Engineer: The target is a thioesterase domain-containing protein from Acinetobacter rudis: MFDLKQLPPIHYFLHGHELNWDTKTRVLKVNYVATQAMCNPRGHIEGGMLCAMLDDTMGILAALNQAERPATTVNLHMDFYRPCQIGVVHCIASFRKEGRKILNLHSEAWQDEKMIASVDAAFLLL

The starting binder is a nanobody, numbered sequentially rather than by an antibody scheme: QVQLVESGGGLVQPGGSLRLSCVASGFILSDYSINWFRQAPGKEREFVAGVVYSIDYIYYADSVKGRFTVSRDDAKNTVYLQMNSLKPEDTGVYYCKREDLNFPGYLWGQGTQVTVSS

The two are predicted to dock like this:
């Protein structure tokens, strides 16, 4: 079974913390810290860094699939709604479909009670 | 009743120091992420410093790094911001903010004024 207490190095690089796995709703929540080092020239967090946070959250959720099989990312489609600021980023992920071969995931990033980005993704069960 | 109360602001000359306090009531401060922000007149609030208690991580804006220090006193349910080598650019209202770990909710304090002037 996947071990929520030993997560991949990328999770810790992004300062992942306060992971919450709700087994009834099957919703995963993870917080990250967006830092100065992640900023673009305008002082906002680089979109790719925010994408890495959401991909980490979805990767963890994908590993919690009901078939208990490894999964790998097939695609990501990300929409940016608002600039990400330095500070805590709240990420939430859920399954749209748990298929036999393909997991369809949705995730959202939030700051200050506003959705700043979302991702739809497909993962392949290995 | 859940609230944050900042104190310790004042008028200080350039090069001086102040220590701000953020006292939490109605919740345990160390169970959350706490950030300091400041706002100069006519400007947007800007991040100054933060602490994520669960991973013991403290981080700073580049403009204050090396001059400001976050500390905490868990027994007093208080986060401090020690501000040294103050500059006129540090003038503003300083707020502390609690980040909710369950979802993107937050709580702001009322703020404390810091004025750095000759």
């Amino acid at each position: 079974m996947f071990d929520l207490k030993q997560l991949p190095p990328i999770h810790y690089f992004l300062h992942g913390h306060e992971l919450n796995w709700d087994t009834k709703t099957r919703v995963l929540k993870v917080n990250y810290v967006a830092t100065q080092a992640m900023c673009n020239p305008r002082g906002h967090i680089e979109g790719g860094m925010l994408c890495a946070m959401l991909d980490d959250t979805m990767g963890i959720l994908a590993a919690l699939n009901q078939a208990e099989r490894p999964a790998t990312t097939v695609n990501l489609h990300m929409d940016f709604y608002r600039p990400c600021q330095i500070g805590v980023v709240h990420c939430i992920a859920s399954f749209r479909k748990e298929g036999r071969k393909i997991l369809n995931l949705h995730s959202e990033a939030w700051q200050d009670e506003k959705m700043i980005a979302s991702v739809d993704a497909a993962f392949l069960l290995l | 009743q859940v609230q944050l109360v900042e104190s310790g602001g004042g008028l200080v000359q350039p090069g001086g120091s102040l220590r701000l306090s953020c006292v939490a009531s109605g919740f345990i401060l160390s169970d959350y992420s706490i950030n300091w922000f400041r706002q100069a007149p006519g400007k947007e609030r800007e991040f100054v410093a933060g602490v994520v208690y669960s991973i013991d991580y403290i981080y700073y804006a580049d403009s204050v790094k090396g001059r400001f220090t976050v500390s905490r006193d868990d027994a007093k349910n208080t986060v401090y911001l020690q501000m040294n080598s103050l500059k006129p650019e540090d003038t503003g209202v300083y707020y502390c903010k609690r980040e909710d770990l369950n979802f993107p909710g937050y709580l702001w304090g009322q703020g404390t004024q810091v004025t750095v002037s000759s």

Where does it sit?

Analyst: On strands and adjoining loops. CDR2 meets the target around His15, Glu18 and Val33, and CDR3 around Val88, His90 and Asp112. Every structure and outcome here is a computed prediction, untested by experiment.

Engineer: True or false: the G105R variant binds less tightly than the starting design.

Analyst: True, it is predicted to bind less tightly. CDR3's Gly105 only grazes target Glu113, and arginine finds no lasting partner. Neighbouring binder residues gain contact with target His90, but CDR2 loses contacts with His17 and Glu18.

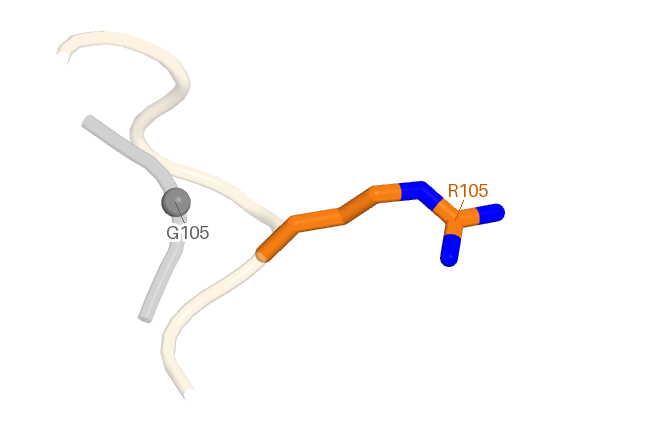
G105R, with the old binder overlaid on the new pose and no target residue near enough to draw; close-ups show old side chains gray, new ones orange and target residues blue. These views use one predicted model apiece and draw its polar contacts as dashes; the text follows the consensus of the predictions, so the two can differ.

Engineer: Can I order K97D without worrying about losing binding?

Analyst: No, predicted binding drops sharply. Lys97 in CDR3 forms a salt bridge with target Asp112, and the mutant has no reliable pose. Aspartate presumably turns that attraction into repulsion.

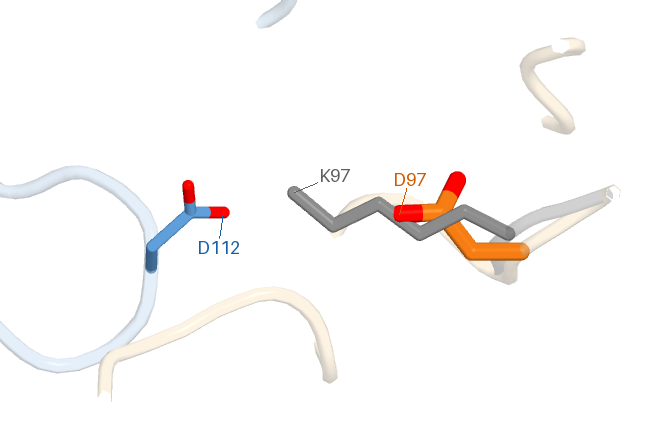
K97D overlaid on the earlier pose, beside target Asp112.

Engineer: True or false: S54R makes the nanobody a weaker binder.

Analyst: True, it is predicted to be weaker. Ser54 in CDR2 hydrogen-bonds to target Glu18. Arginine offers a complementary charge, yet no convincing pose emerges; it may be too long here.

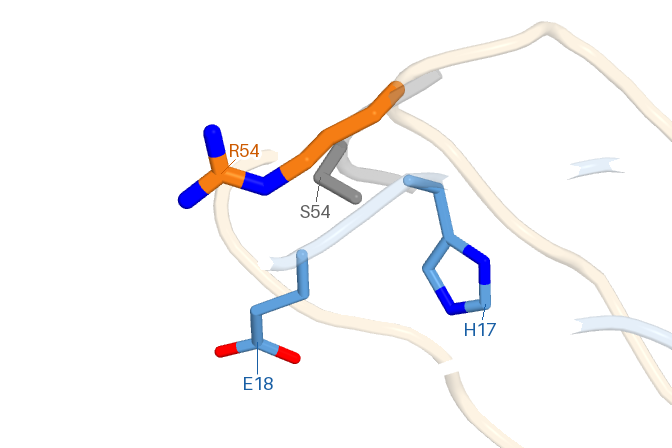
S54R with target His17 and Glu18.

Engineer: True or false: the mutant with S33A and F103S binds less tightly than the running best.

Analyst: False; predicted binding is much tighter, making this the running best. CDR1 position 33 just brushes target Val88 either way. In CDR3, Phe103 skims target Lys29 and His90, whereas Ser103 makes a backbone hydrogen bond to His90. Shedding the ring may let the loop settle, but neither substitution can be credited alone.

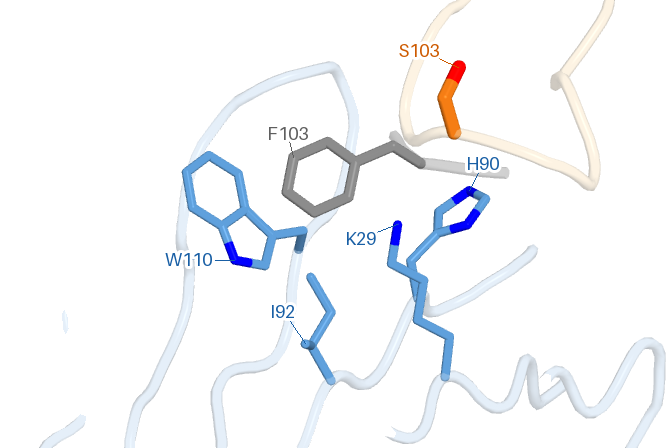
F103S with target Lys29, His90, Ile92 and Trp110.

Engineer: Can I order Y106I without losing binding?

Analyst: No, expect a large drop. CDR3's Tyr106 lies against target Asp112 and Glu113, which isoleucine hardly reaches. The broad ring probably covers that loop better.

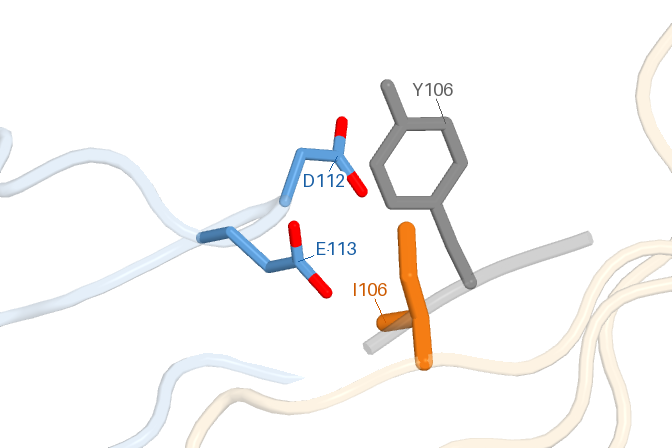
Y106I with target Asp112 and Glu113.

Engineer: True or false: S103D with P104Q makes a weaker binder.

Analyst: True, far weaker in the prediction. Asp103 trades the backbone bond to target His90 for a salt bridge with Lys29. Pro104 rests on target His90, Trp110 and Glu113, bonding backbone to backbone with Glu113, while glutamine holds nothing steadily. The pose shifts and other hydrogen bonds go, though either substitution could be responsible.

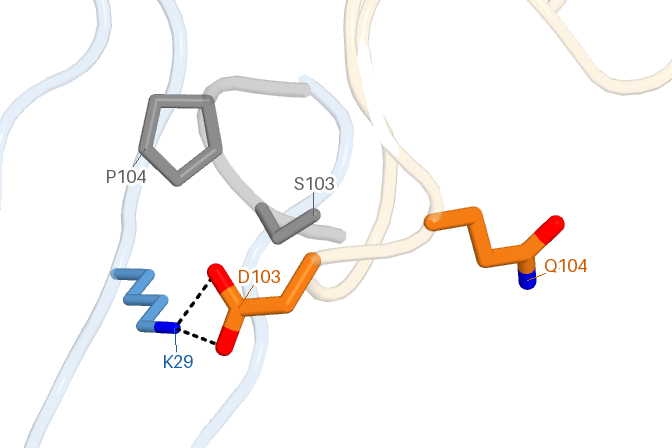
S103D and P104Q with target Lys29, the old binder overlaid on the new pose.

Engineer: True or false: the L101Y variant binds less tightly than the running best.

Analyst: True, its modelled binding is much weaker. CDR3's Leu101 nestles against target Glu18 and Val88, its backbone bonding to Asn31. Tyrosine merely brushes Lys29 and Asn31, and hydrogen bonds to Glu18, Val88 and His90 disappear elsewhere. The ring seems too bulky.

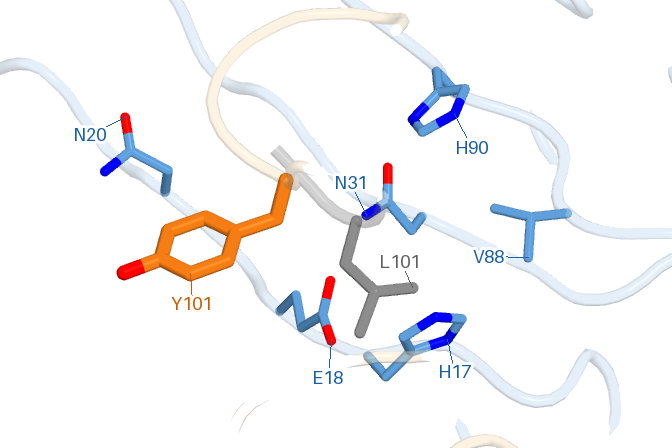
L101Y with target His17, Glu18, Asn20, Asn31, Val88 and His90.

Engineer: Can I order Y57I and keep my binding?

Analyst: No, predicted binding falls steeply. CDR2's Tyr57 hydrogen-bonds to target His15 and covers His15, Val33 and Thr35. Isoleucine keeps only the packing against His15, apparently too short to span the patch.

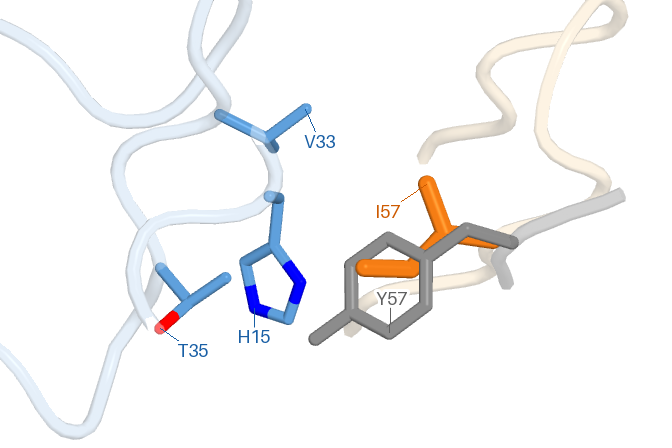
Y57I with target His15, Val33 and Thr35.

Engineer: True or false: P104Y makes a weaker binder.

Analyst: True, the prediction is weaker. Tyrosine still meets target His90 and Trp110 and adds Lys29, but loses Glu113. Binder Glu99 and Ser103 also lose their hydrogen bonds to target Val88 and His90. Proline's rigidity probably helps shape this loop.

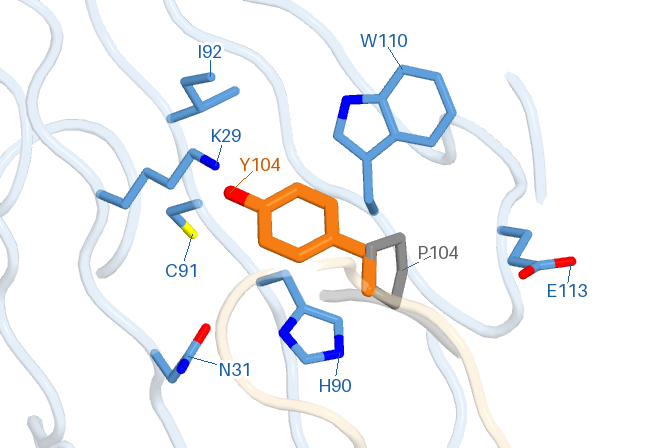
P104Y with target residues including Lys29, His90, Trp110 and Glu113.

Engineer: True or false: the D100P variant binds less tightly than the running best.

Analyst: True, by a wide predicted margin. CDR3's Asp100 bonds through its backbone to target His90; proline only leans on it. Binder Glu99 switches its hydrogen bond from target Val88 to His90, and Ser103 loses its own. Proline may distort the backbone here.

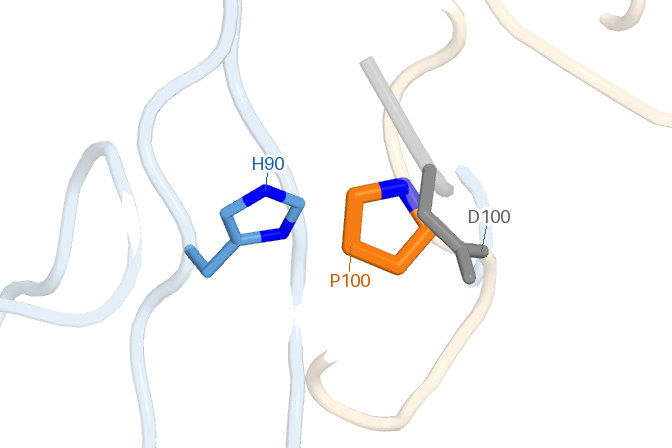
D100P with target His90.

Engineer: Can I safely order D100N with S103G?

Analyst: No, binding is expected to drop. Gly103 retains the backbone bond to target His90, but Asn100 loses its own, and binder Pro104 gives up its His90 packing and Glu113 backbone bond. The loop appears sensitive even to small changes, though their effects can't be separated.

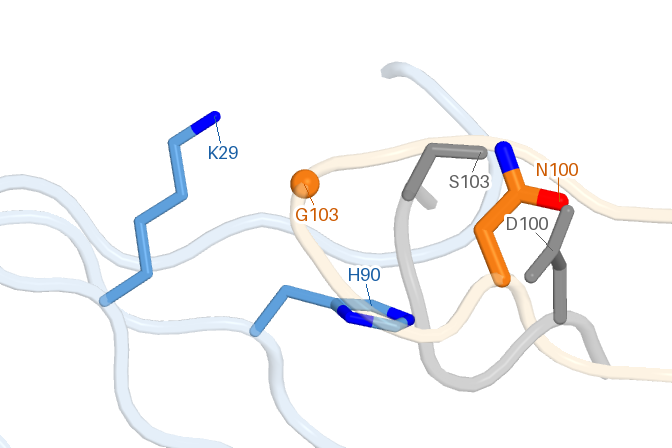
D100N and S103G with target Lys29 and His90.

Engineer: True or false: Y57F makes a weaker binder.

Analyst: False, it is predicted to be stronger and becomes the running best. Phenylalanine forfeits the hydrogen bond to target His15 but still covers His15, Val33 and Thr35. Alongside Y57I, this suggests the ring is what matters. The contacts don't explain the gain itself.

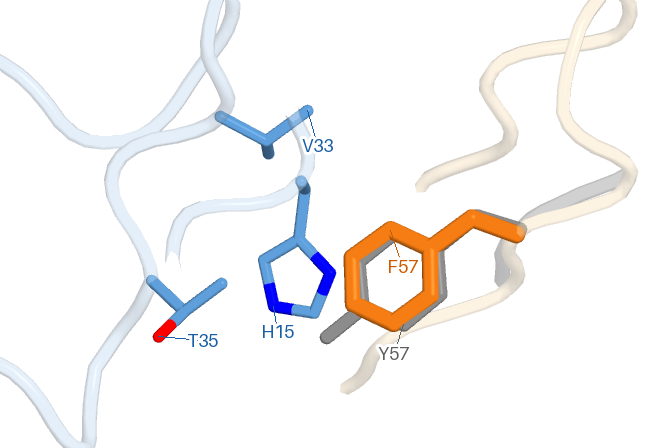
Y57F with target His15, Val33 and Thr35.

Engineer: True or false: the N102K variant binds less tightly than the running best.

Analyst: False; it binds more tightly in the prediction and is carried forward. CDR3's Asn102 makes only glancing contact with target Glu18 and His90. Lysine forms a salt bridge with Glu18, the likely source of the improvement.

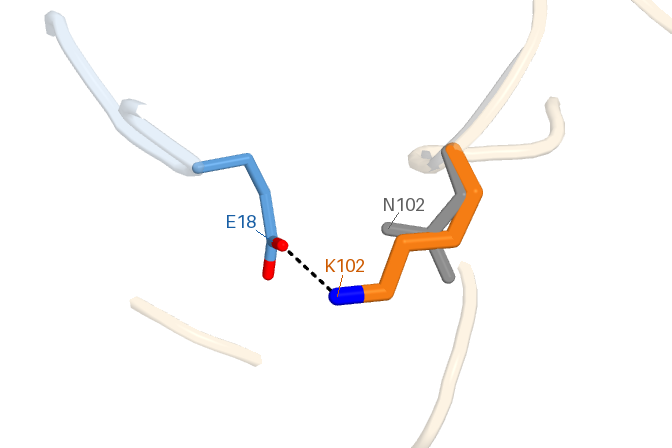
N102K with target Glu18.

Engineer: Can I order S54T without worrying about losing binding?

Analyst: Yes, predicted binding holds steady, so the running best keeps serine. Both residues hydrogen-bond to target Glu18. Given the arginine result, a small hydroxyl side chain seems to suit this spot.

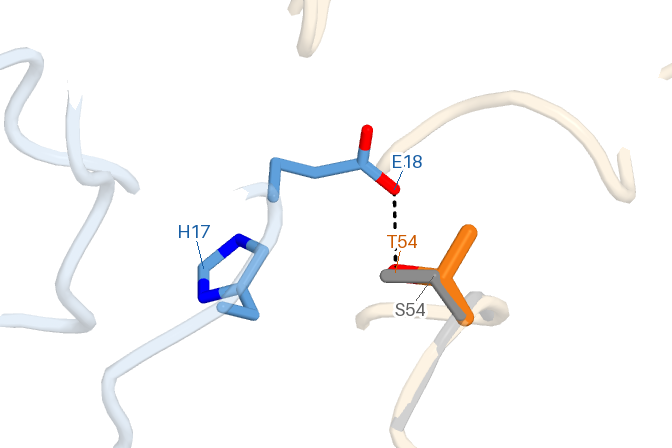
S54T with target His17 and Glu18.

Engineer: True or false: S30R makes a weaker binder.

Analyst: False; computed binding barely shifts, and the substitution isn't kept. Neither serine nor arginine at this CDR1 position makes sustained contact with the target.

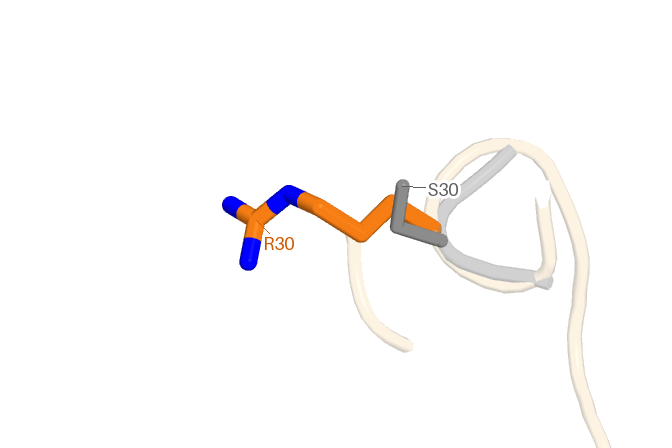
S30R, with no target residue near enough to draw.

Engineer: True or false: the mutant with N35L and V52I binds less tightly than the running best.

Analyst: False; predicted binding is roughly equal, and the running best stands. In CDR1, Asn35 grazes target Gly87, and leucine adds only a light touch on Ile86. In CDR2, Ile52 meets target His17 as valine does. Contacts with target His15, Glu18 and Val88 lapse elsewhere, without evident cost.

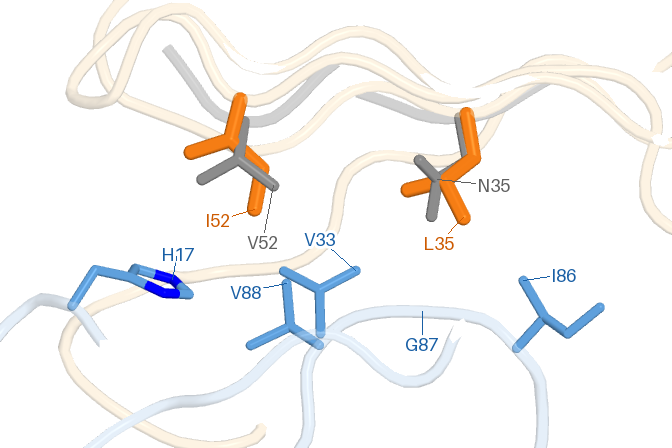
N35L and V52I with target His17, Val33, Ile86, Gly87 and Val88.

Engineer: Can I order Y59N with L101F without losing binding?

Analyst: No, predicted binding falls heavily, with no trustworthy pose. Asparagine replaces CDR2's Tyr59, which rests on target Val33 and Ile86, while phenylalanine replaces the leucine against Glu18 and Val88. Crowding at 101 would echo L101Y, but losing Tyr59 could matter too.

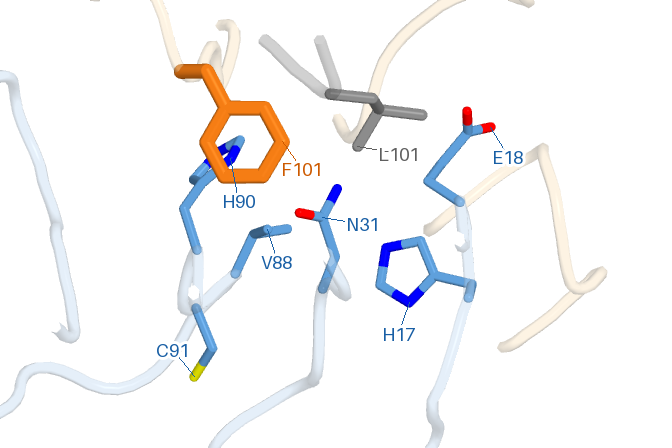
L101F overlaid on the earlier pose, with target residues including Glu18, Asn31 and Val88.

Engineer: Which design is best overall?

Analyst: The one carrying S33A, F103S, Y57F and N102K, with a confidently modelled interface and far better predicted binding than the start: QVQLVESGGGLVQPGGSLRLSCVASGFILSDYAINWFRQAPGKEREFVAGVVYSIDFIYYADSVKGRFTVSRDDAKNTVYLQMNSLKPEDTGVYYCKREDLKSPGYLWGQGTQVTVSS

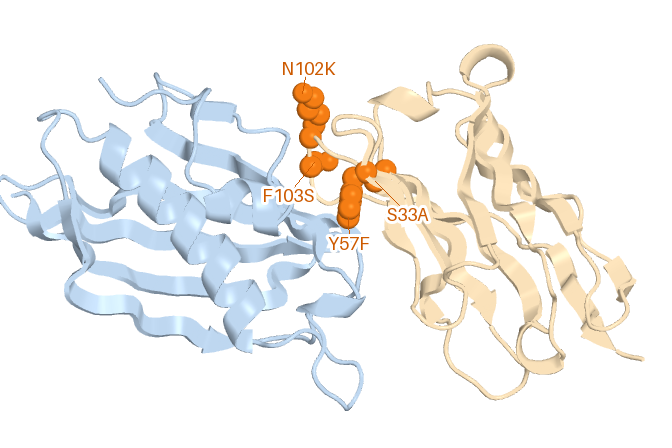
The final complex, target pale blue and binder pale orange, with side chains that differ from the start as orange spheres.

Engineer: What does this target want from a binder?

Analyst: The predictions favor lysines at binder positions 97 and 102, pairing with target Asp112 and Glu18, and a small hydroxyl at 54, also facing Glu18. They favor aromatic rings at 57, preferably phenylalanine, over target His15, Val33 and Thr35, and at 106 against Asp112 and Glu113. Binder Tyr59 and Phe47 cover target Ile86, though neither is varied alone.

Around target His90, they favor a CDR3 that preserves its backbone hydrogen bonds: Asp100, Leu101, Pro104 and probably a small residue at 103. They argue against an acid at 97, arginine at 54 or 105, proline at 100, a ring at 101, replacing Pro104, and trading the rings at 57 or 106 for isoleucine.